The target is the THUMP domain of a probable tRNA sulfurtransferase from Lactobacillus delbrueckii subsp. bulgaricus.

Target sequence: EPVNDRLKVVFGIQTYSPVIKTEKSLEAIEKTALELMQATYKAGMTFKVNTRRSDHKFIYDTNQLNQMVADYLYNHMEGLQAEMKHPDMVLLLEIRQDGAYISNQL

Starting minibinder sequence: MKSLEVFQGDRRIARRRSKSLDDLFDVLARTVERVRKQGRPSMLLVALAGEYFFFPVKPIPNQ

Predicted structure:
């Protein structure tokens, strides 16, 4: 049985999201975010970037990452619109000691 | 050999290596239940059998 089906059995109908781990560089984060959005985004959808940091010594703070990743996506995708209150899609980014963890399917 | 790691913030709150995926899911379920008893919302990072998941955990309400 697939891992996702087993997770549903263990936790019921709780939400969970697959995550891609990448290097802690702006370039890798932007590339991974773009790939995820291109794979799942449909024209007319709104989005928001939501960053969390458990590595508090990372050189970019939460606001900087939200802004830089959103700007990158906007400049590389047609029809993308930001929405902070009720986005159709949330790109979740967590910066940790050992890497950046990114998902847009939560 | 497969592995499970569960993180709450920067803390690793569970770790198991096993050839049995059932064993890993058992540890995960127990870990999630322990987190639910903390009484506040949490977002866990779960590394399971080479895959990663964000897993929000709703607490058991405090009385």
């Amino acid at each position: 049985e697939p891992v996702n089906d087993r997770l549903k059995v263990v936790f019921g109908i709780q939400t969970y999201s697959p995550v891609i781990k990448t290097e802690k560089s702006l370039e890798a984060i932007e590339k991974t975010a773009l790939e995820l959005m291109q794979a799942t985004y449909k024209a007319g959808m709104t989005f928001k970037v939501n960053t969390r940091r458990s590595d508090h010594k990372f050189i970019y703070d939460t606001n900087q990452l939200n802004q830089m990743v959103a700007d990158y996506l906007y400049n590389h995708m047609e029809g993308l619109q930001a929405e902070m209150k009720h986005p159709d899609m949330v790109l979740l980014l967590e910066i940790r000691q050992d890497g950046a963890y990114i998902s847009n399917q939560l | 050999m497969k592995s499970l790691e569960v993180f709450q913030g920067d803390r690793r709150i569970a770790r198991r290596r096993s050839k049995s995926l059932d064993d890993l899911f058992d540890v995960l379920a127990r870990t999630v239940e322990r987190v639910r008893k903390q009484g506040r919302p949490s977002m866990l990072l779960v590394a399971l059998a080479g895959e990663y998941f964000f897993f929000p955990v709703k607490p058991i309400p405090n009385q």

All structures here are computer models, and all effects on binding are predicted from them, not measured.

The binder's F25, on its helix, rests against target V3, R6, L7 and V10. If we make F25L, do we lose predicted affinity? No, we gain a great deal, and this candidate becomes the baseline, the best design so far. Leucine keeps all these partners but V3, which binder E51 picks up, while binder L21 reaches target R6 and L48 reaches target L7. The smaller side chain may let its neighbours settle closer in this setting.

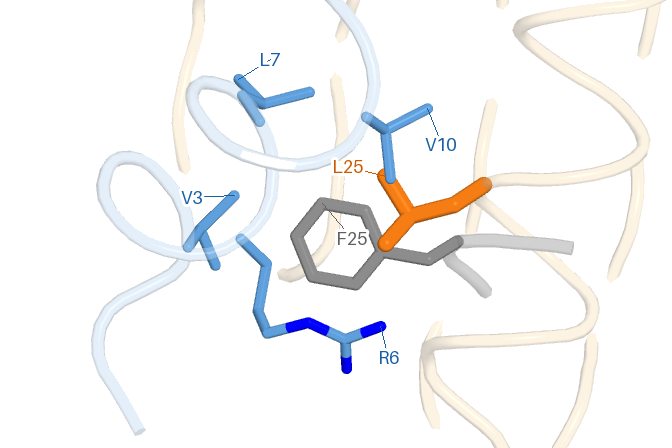
F25L beside target V3, R6, L7 and V10, with the old side chain gray, the new one orange and target residues blue. Throughout, dashed lines are the polar contacts of just the one model drawn; some don't hold up in repeat predictions, and the text doesn't count them.

Binder E51 touches target V3, and binder F53 spans target V3, N4, L7, Y16, S17 and P18. Does E51T with F53Y help or hurt? It hurts predicted binding badly, and neither change is kept. Threonine finds no steady partner, and tyrosine gives up V3 and N4. The looser hold on this target helix is a plausible cause, though either change could be responsible.

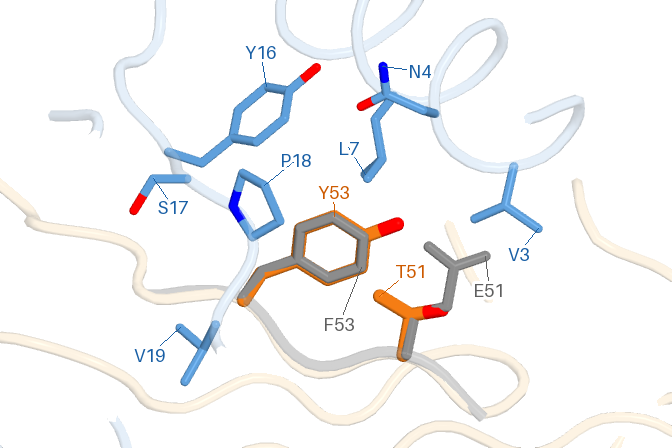
F53Y and E51T, with target V3, N4, L7 and Y16 through V19.

Binder F54 pairs its backbone with target S17 and lays its ring against V19, L92, E94, Y101 and S103. Is modelled binding better after F54W, or not? It is far worse, so F54 stays. Tryptophan keeps the backbone bond and hydrogen-bonds to S103 but leaves Y101, and binder F7, M43 and P56 lose packing too. The larger ring probably fits only by disturbing its surroundings.

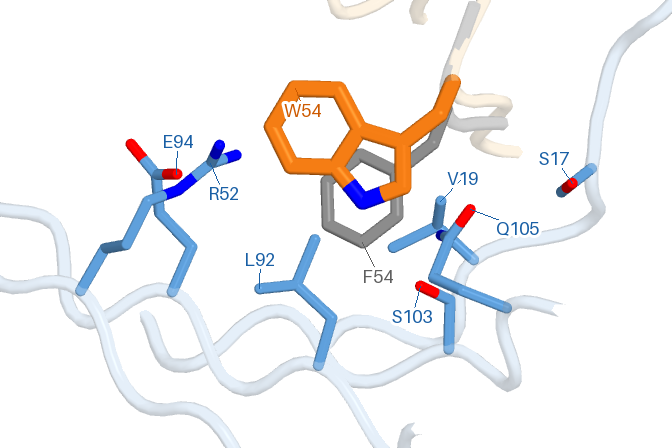
F54W among target S17, V19, L92, E94 and S103.

Say we put D26N into the binder's helix, where the aspartate has no lasting contact with the target. Gain, loss, or no real change in binding? No real change is predicted, and the baseline stands. Asparagine has no partner either, so the charge here seems to matter little.

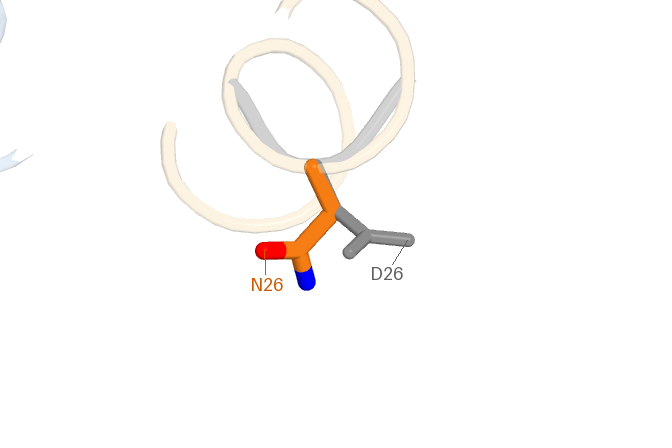
D26N, with no target residue near enough to draw.

Target R6 lies against binder L21 and forms a salt bridge with binder D22. If the baseline acquires L21G and D22Q, which way does predicted binding move? Downward, so both are dropped. The new residues only graze R6. Glycine has no side chain to pack and glutamine no charge to attract arginine, and either loss could explain the decline.

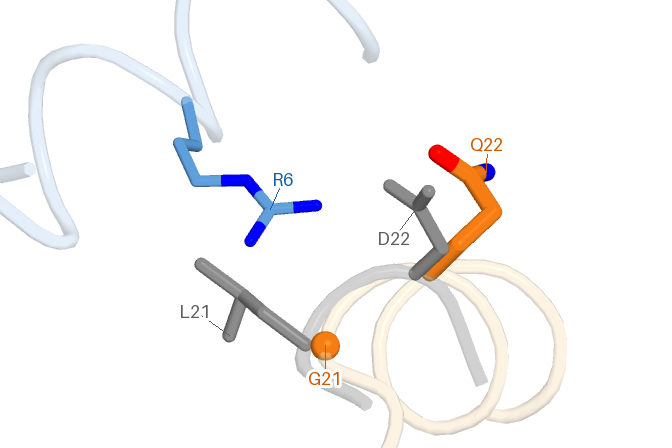
D22Q and L21G next to target R6.

Binder E33 has no steady partner, while binder F55 sits against target F11, Q14 and Y16. Would E33Q with F55V make a stronger or a weaker candidate? Stronger, the prediction says, and both join the baseline. Q33 packs against target F11 and hydrogen-bonds to its backbone, and V55 meets target I13. Binder L28 and V32 also reach I13, although L28 and A29 leave F11. The binder seems to fit this target loop in a new way, for which neither change alone can be credited.

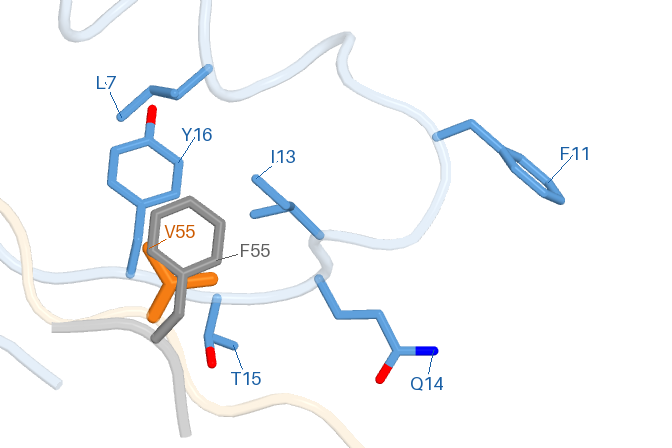
F55V, with target L7, F11 and I13 through Y16.

Binder L25 now touches target R6 and V10, and K58, in a binder loop, brushes target Q14. If we make L25F and K58P, do we lose affinity? No, predicted affinity holds level, and the baseline stays. Phenylalanine regains target V3 and L7, but proline holds nothing, and binder L21, L28 and F53 each shed a contact. Gains and losses may cancel, or leucine's earlier advantage may depend on its surroundings.

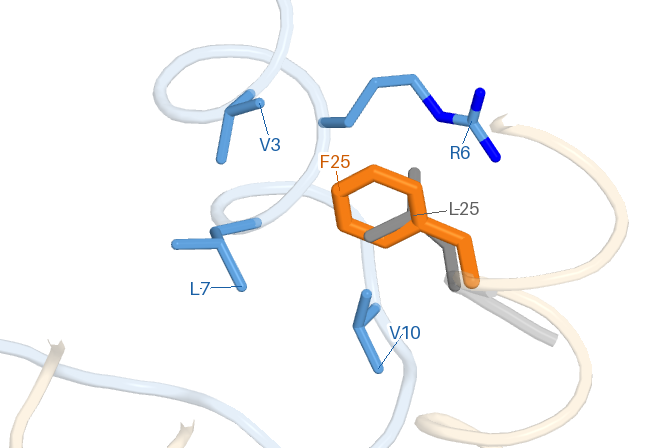
L25F against target V3, R6, L7 and V10.

P56, on the binder strand that pairs with the target, leans on target T15 and L106. Does P56N help or hurt? It helps predicted binding and is carried forward. N56 makes backbone-to-backbone hydrogen bonds with target Q14 and T15, plus a further bond to T15. Proline has no backbone NH to donate, so replacing it likely lets the strand pairing run farther.

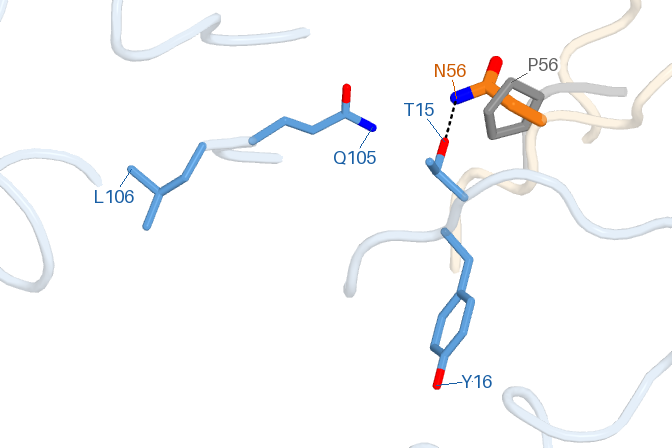
P56N near target T15, Y16, Q105 and L106.

Binder L28 only skims target L7, and binder E51 rests on target V3. Is binding better after L28F and E51N, or not? It is predicted to be unchanged, so neither is adopted. Phenylalanine reaches target L7, V10 and I13, while the shorter asparagine nearly lets go of V3. One change may offset the other, or both may matter little.

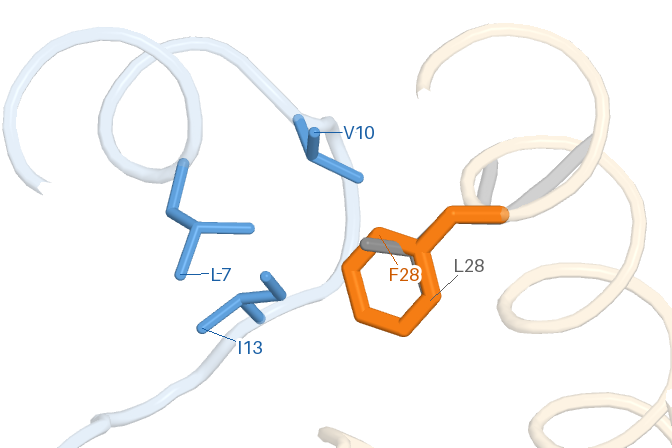
L28F with target L7, V10 and I13.

Target R96 is held by packing from binder F7 and a hydrogen bond from the backbone of binder G9. Say we introduce F7P and G9Y: gain, loss, or no real change? A large predicted loss, and the baseline stands. Proline has no stable contact, tyrosine lands on target N50 and R52, and the binder shifts its pose. New links, including a salt bridge from binder R15 to target D98, apparently cannot make up for the original grip on R96 and the lost bonds to target F11 and R52.

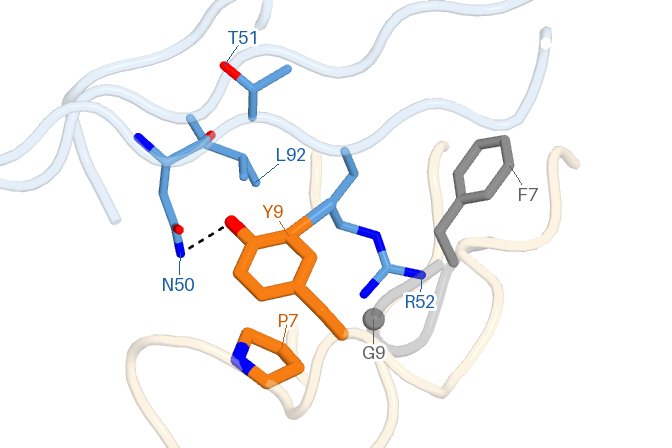
G9Y and F7P near target N50, T51, R52 and L92, with the old binder laid onto the new pose.

Binder L25 touches target R6, L48 touches V3, F53 covers V3, N4, L7, S17 and P18, and K58 pairs its backbone with G12. If the baseline acquires L25F, L48I, F53W and K58I, which way does predicted binding move? Upward, and all four are kept. On the target, F25 adds V3, L7 and V10, W53 adds Y16, and I48 stays on V3. I58 retains the backbone bond and now lies along G12, I13 and Q14. Broader nonpolar packing is the likely reason, but each change's share is unknown.

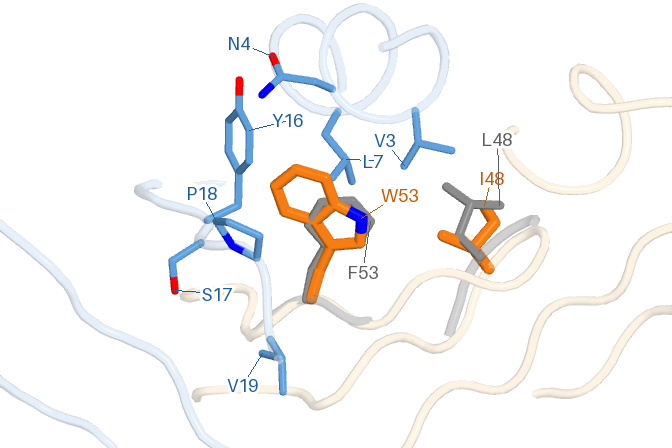
F53W and L48I, with target V3, N4, L7 and Y16 through V19.

The ring of binder F7 lies against target R96. Would F7L make a stronger or a weaker candidate? Neither: it is predicted to be equivalent, and F7 remains. Leucine packs against the same arginine, which suggests that this contact does not require an aromatic ring.

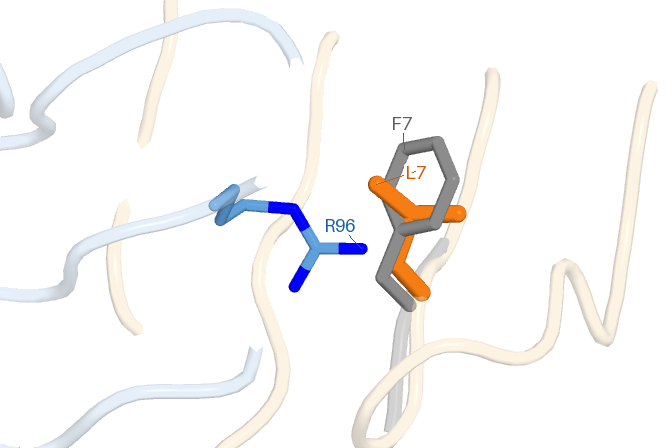
F7L beside target R96.

Binder D22 forms a salt bridge with target R6, V32 touches G12 and I13, E51 touches V3, and N56 bonds to Q14 and T15. If we make D22W, V32W, E51F and N56T, do we lose affinity? Yes, predicted affinity falls sharply, and none is kept. The salt bridge disappears, F51 leaves V3, T56 loses the backbone bond to Q14, and W32 moves onto target F11 and Q14. Lost polar bonds and added bulk could both contribute.

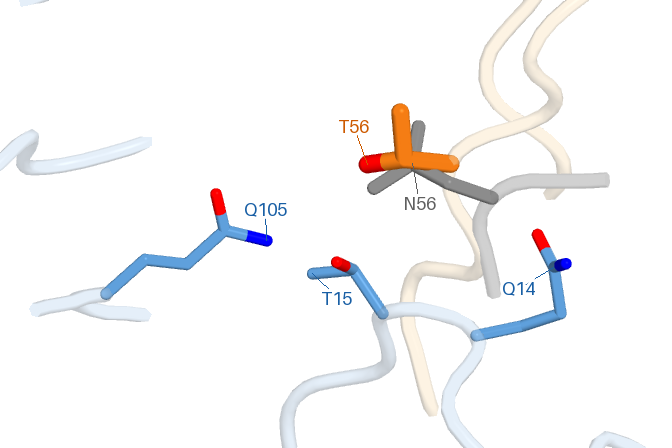
N56T with target Q14, T15 and Q105.

Binder Q33 hydrogen-bonds to the backbone of target F11. Does Q33E help or hurt? Neither, by prediction, so Q33 stays. Glutamate loses the bond and hardly reaches F11, while binder R36 moves against that residue. The bond seems dispensable here, hinting that F55V may have mattered more when the two changes arrived together.

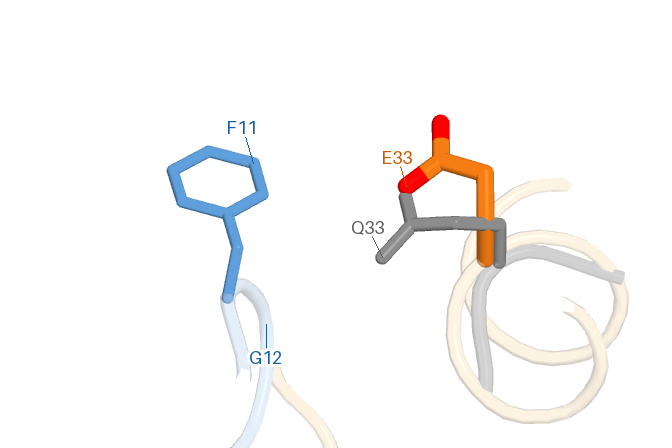
Q33E next to target F11 and G12.

Binder F25 covers target V3, R6, L7 and V10. Is binding better after F25I, or not? It is computed to be about the same, and F25 remains. Isoleucine holds only R6, so the contacts do not explain why the change costs nothing.

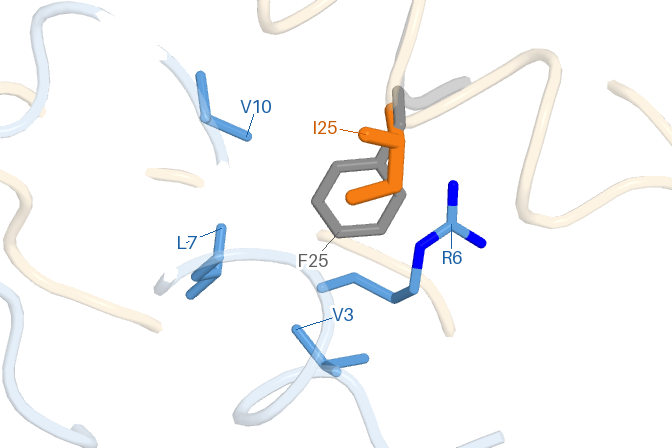
F25I facing target V3, R6, L7 and V10.

Say we put F54I into the binder, replacing the ring that meets target V19, L92, E94, Y101 and S103. Gain, loss, or no real change? A predicted loss, so F54 is retained. Isoleucine keeps the backbone bond to target S17 but trades E94, Y101 and S103 for Q105, and binder M43 releases target R52. Since tryptophan also fares worse, the site appears to suit phenylalanine's particular size and flat shape.

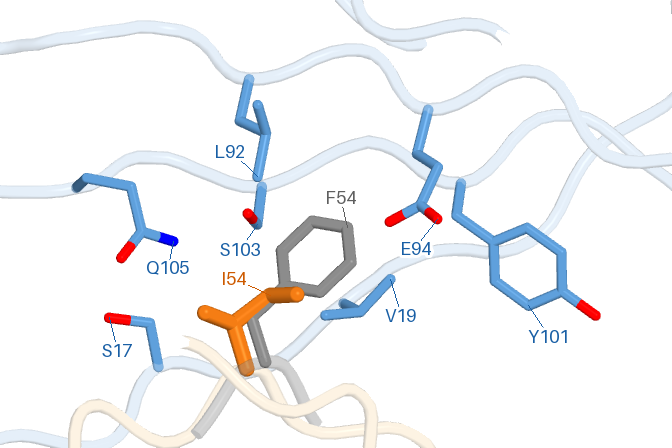
F54I among target S17, V19, L92, E94, Y101, S103 and Q105.

Binder E51 lies against target V3. If the baseline acquires E51Q, which way does binding move? Probably nowhere: the prediction stays flat, and E51 is kept. Glutamine still touches V3 and adds a hydrogen bond to target E1, while binder I48 slips off V3. Length may matter more than charge for reaching this valine.

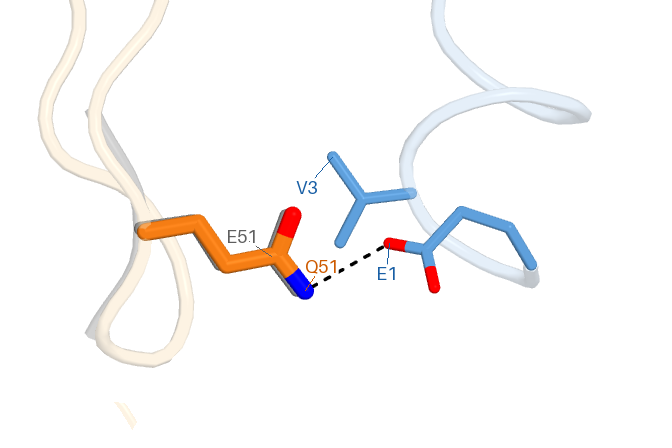
E51Q with target E1 and V3.

Binder L21 and L28 lightly brush target R6 and L7 respectively, F25 spans target V3, R6, L7 and V10, and V55 touches target I13. Would L21K, F25L, L28T and V55T make a stronger or a weaker candidate? Weaker, the prediction says, and the baseline stands. The lysine bonds to the backbone of target E1, L25 keeps only R6, and both threonines retain their predecessors' contacts. Because isoleucine at 25 loses the same packing without harm, the added polarity at the other positions is a reasonable suspect.

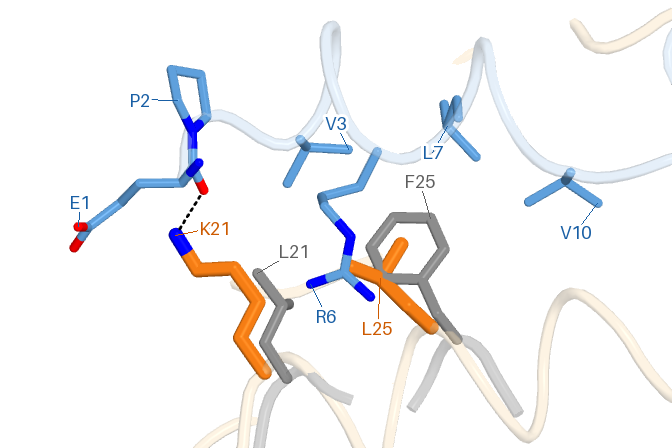
F25L and L21K, with target E1, P2, V3, R6, L7 and V10.

If we make Q33W, replacing the binder glutamine that bonds to the backbone of target F11, do we lose affinity? No, predicted affinity is about the same, and the baseline keeps Q33. Tryptophan packs against F11 instead. With glutamate also tolerated, this position seems permissive.

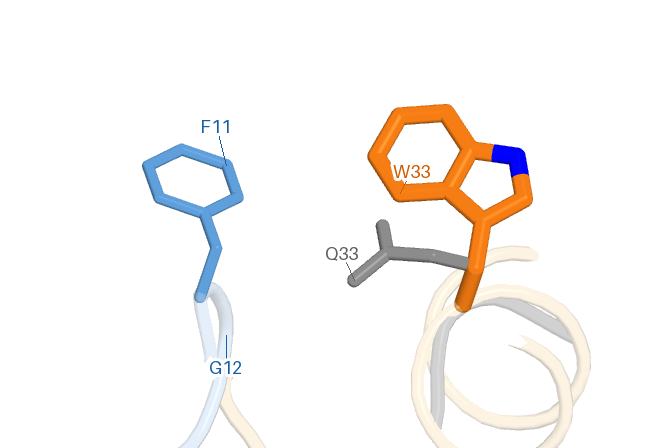
Q33W beside target F11 and G12.

The best design overall carries E33Q, L48I, F53W, F55V, P56N and K58I, with position 25 back at phenylalanine. It is predicted to bind far better than the start, and its interface is modelled with confidence.

Final sequence: MKSLEVFQGDRRIARRRSKSLDDLFDVLARTVQRVRKQGRPSMLLVAIAGEYWFVNVIPIPNQ

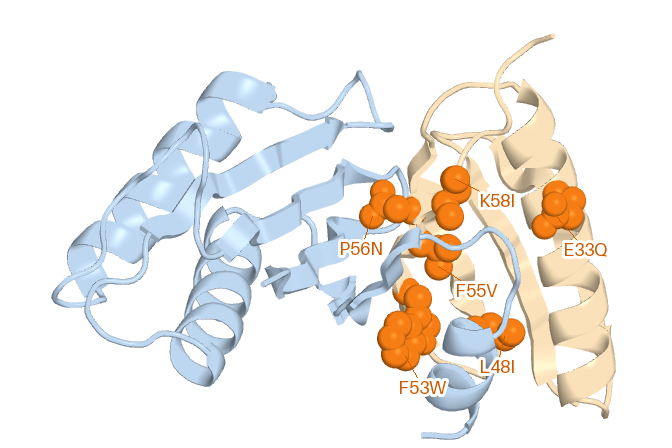
The final complex, with the target pale blue, the binder pale orange and the side chains that differ from the start as orange spheres.

Against this target, the predictions favor extended backbone pairing, from binder Y52, F54, N56 and I58 to target V19, S17, T15, Q14 and G12. Along that stretch they prefer phenylalanine at 54 and asparagine over proline at 56. Tryptophan at 53, valine at 55 and isoleucine at 58 supply nonpolar packing, though their benefit is seen only in combinations. Around it, the favored design meets target R6 with the acidic D22, the target helix with a hydrophobic residue at 25, target V3 with a long side chain at 51, and target R96 with G9 and either phenylalanine or leucine at 7. Binder positions 26 and 33 tolerate the changes tried.

The predictions argue against tryptophan or isoleucine at 54. Less specifically, they disfavor combinations that break the R6 salt bridge, disturb the hold on R96, pull binder positions 51 and 53 away from V3, or make several nonpolar interface residues polar.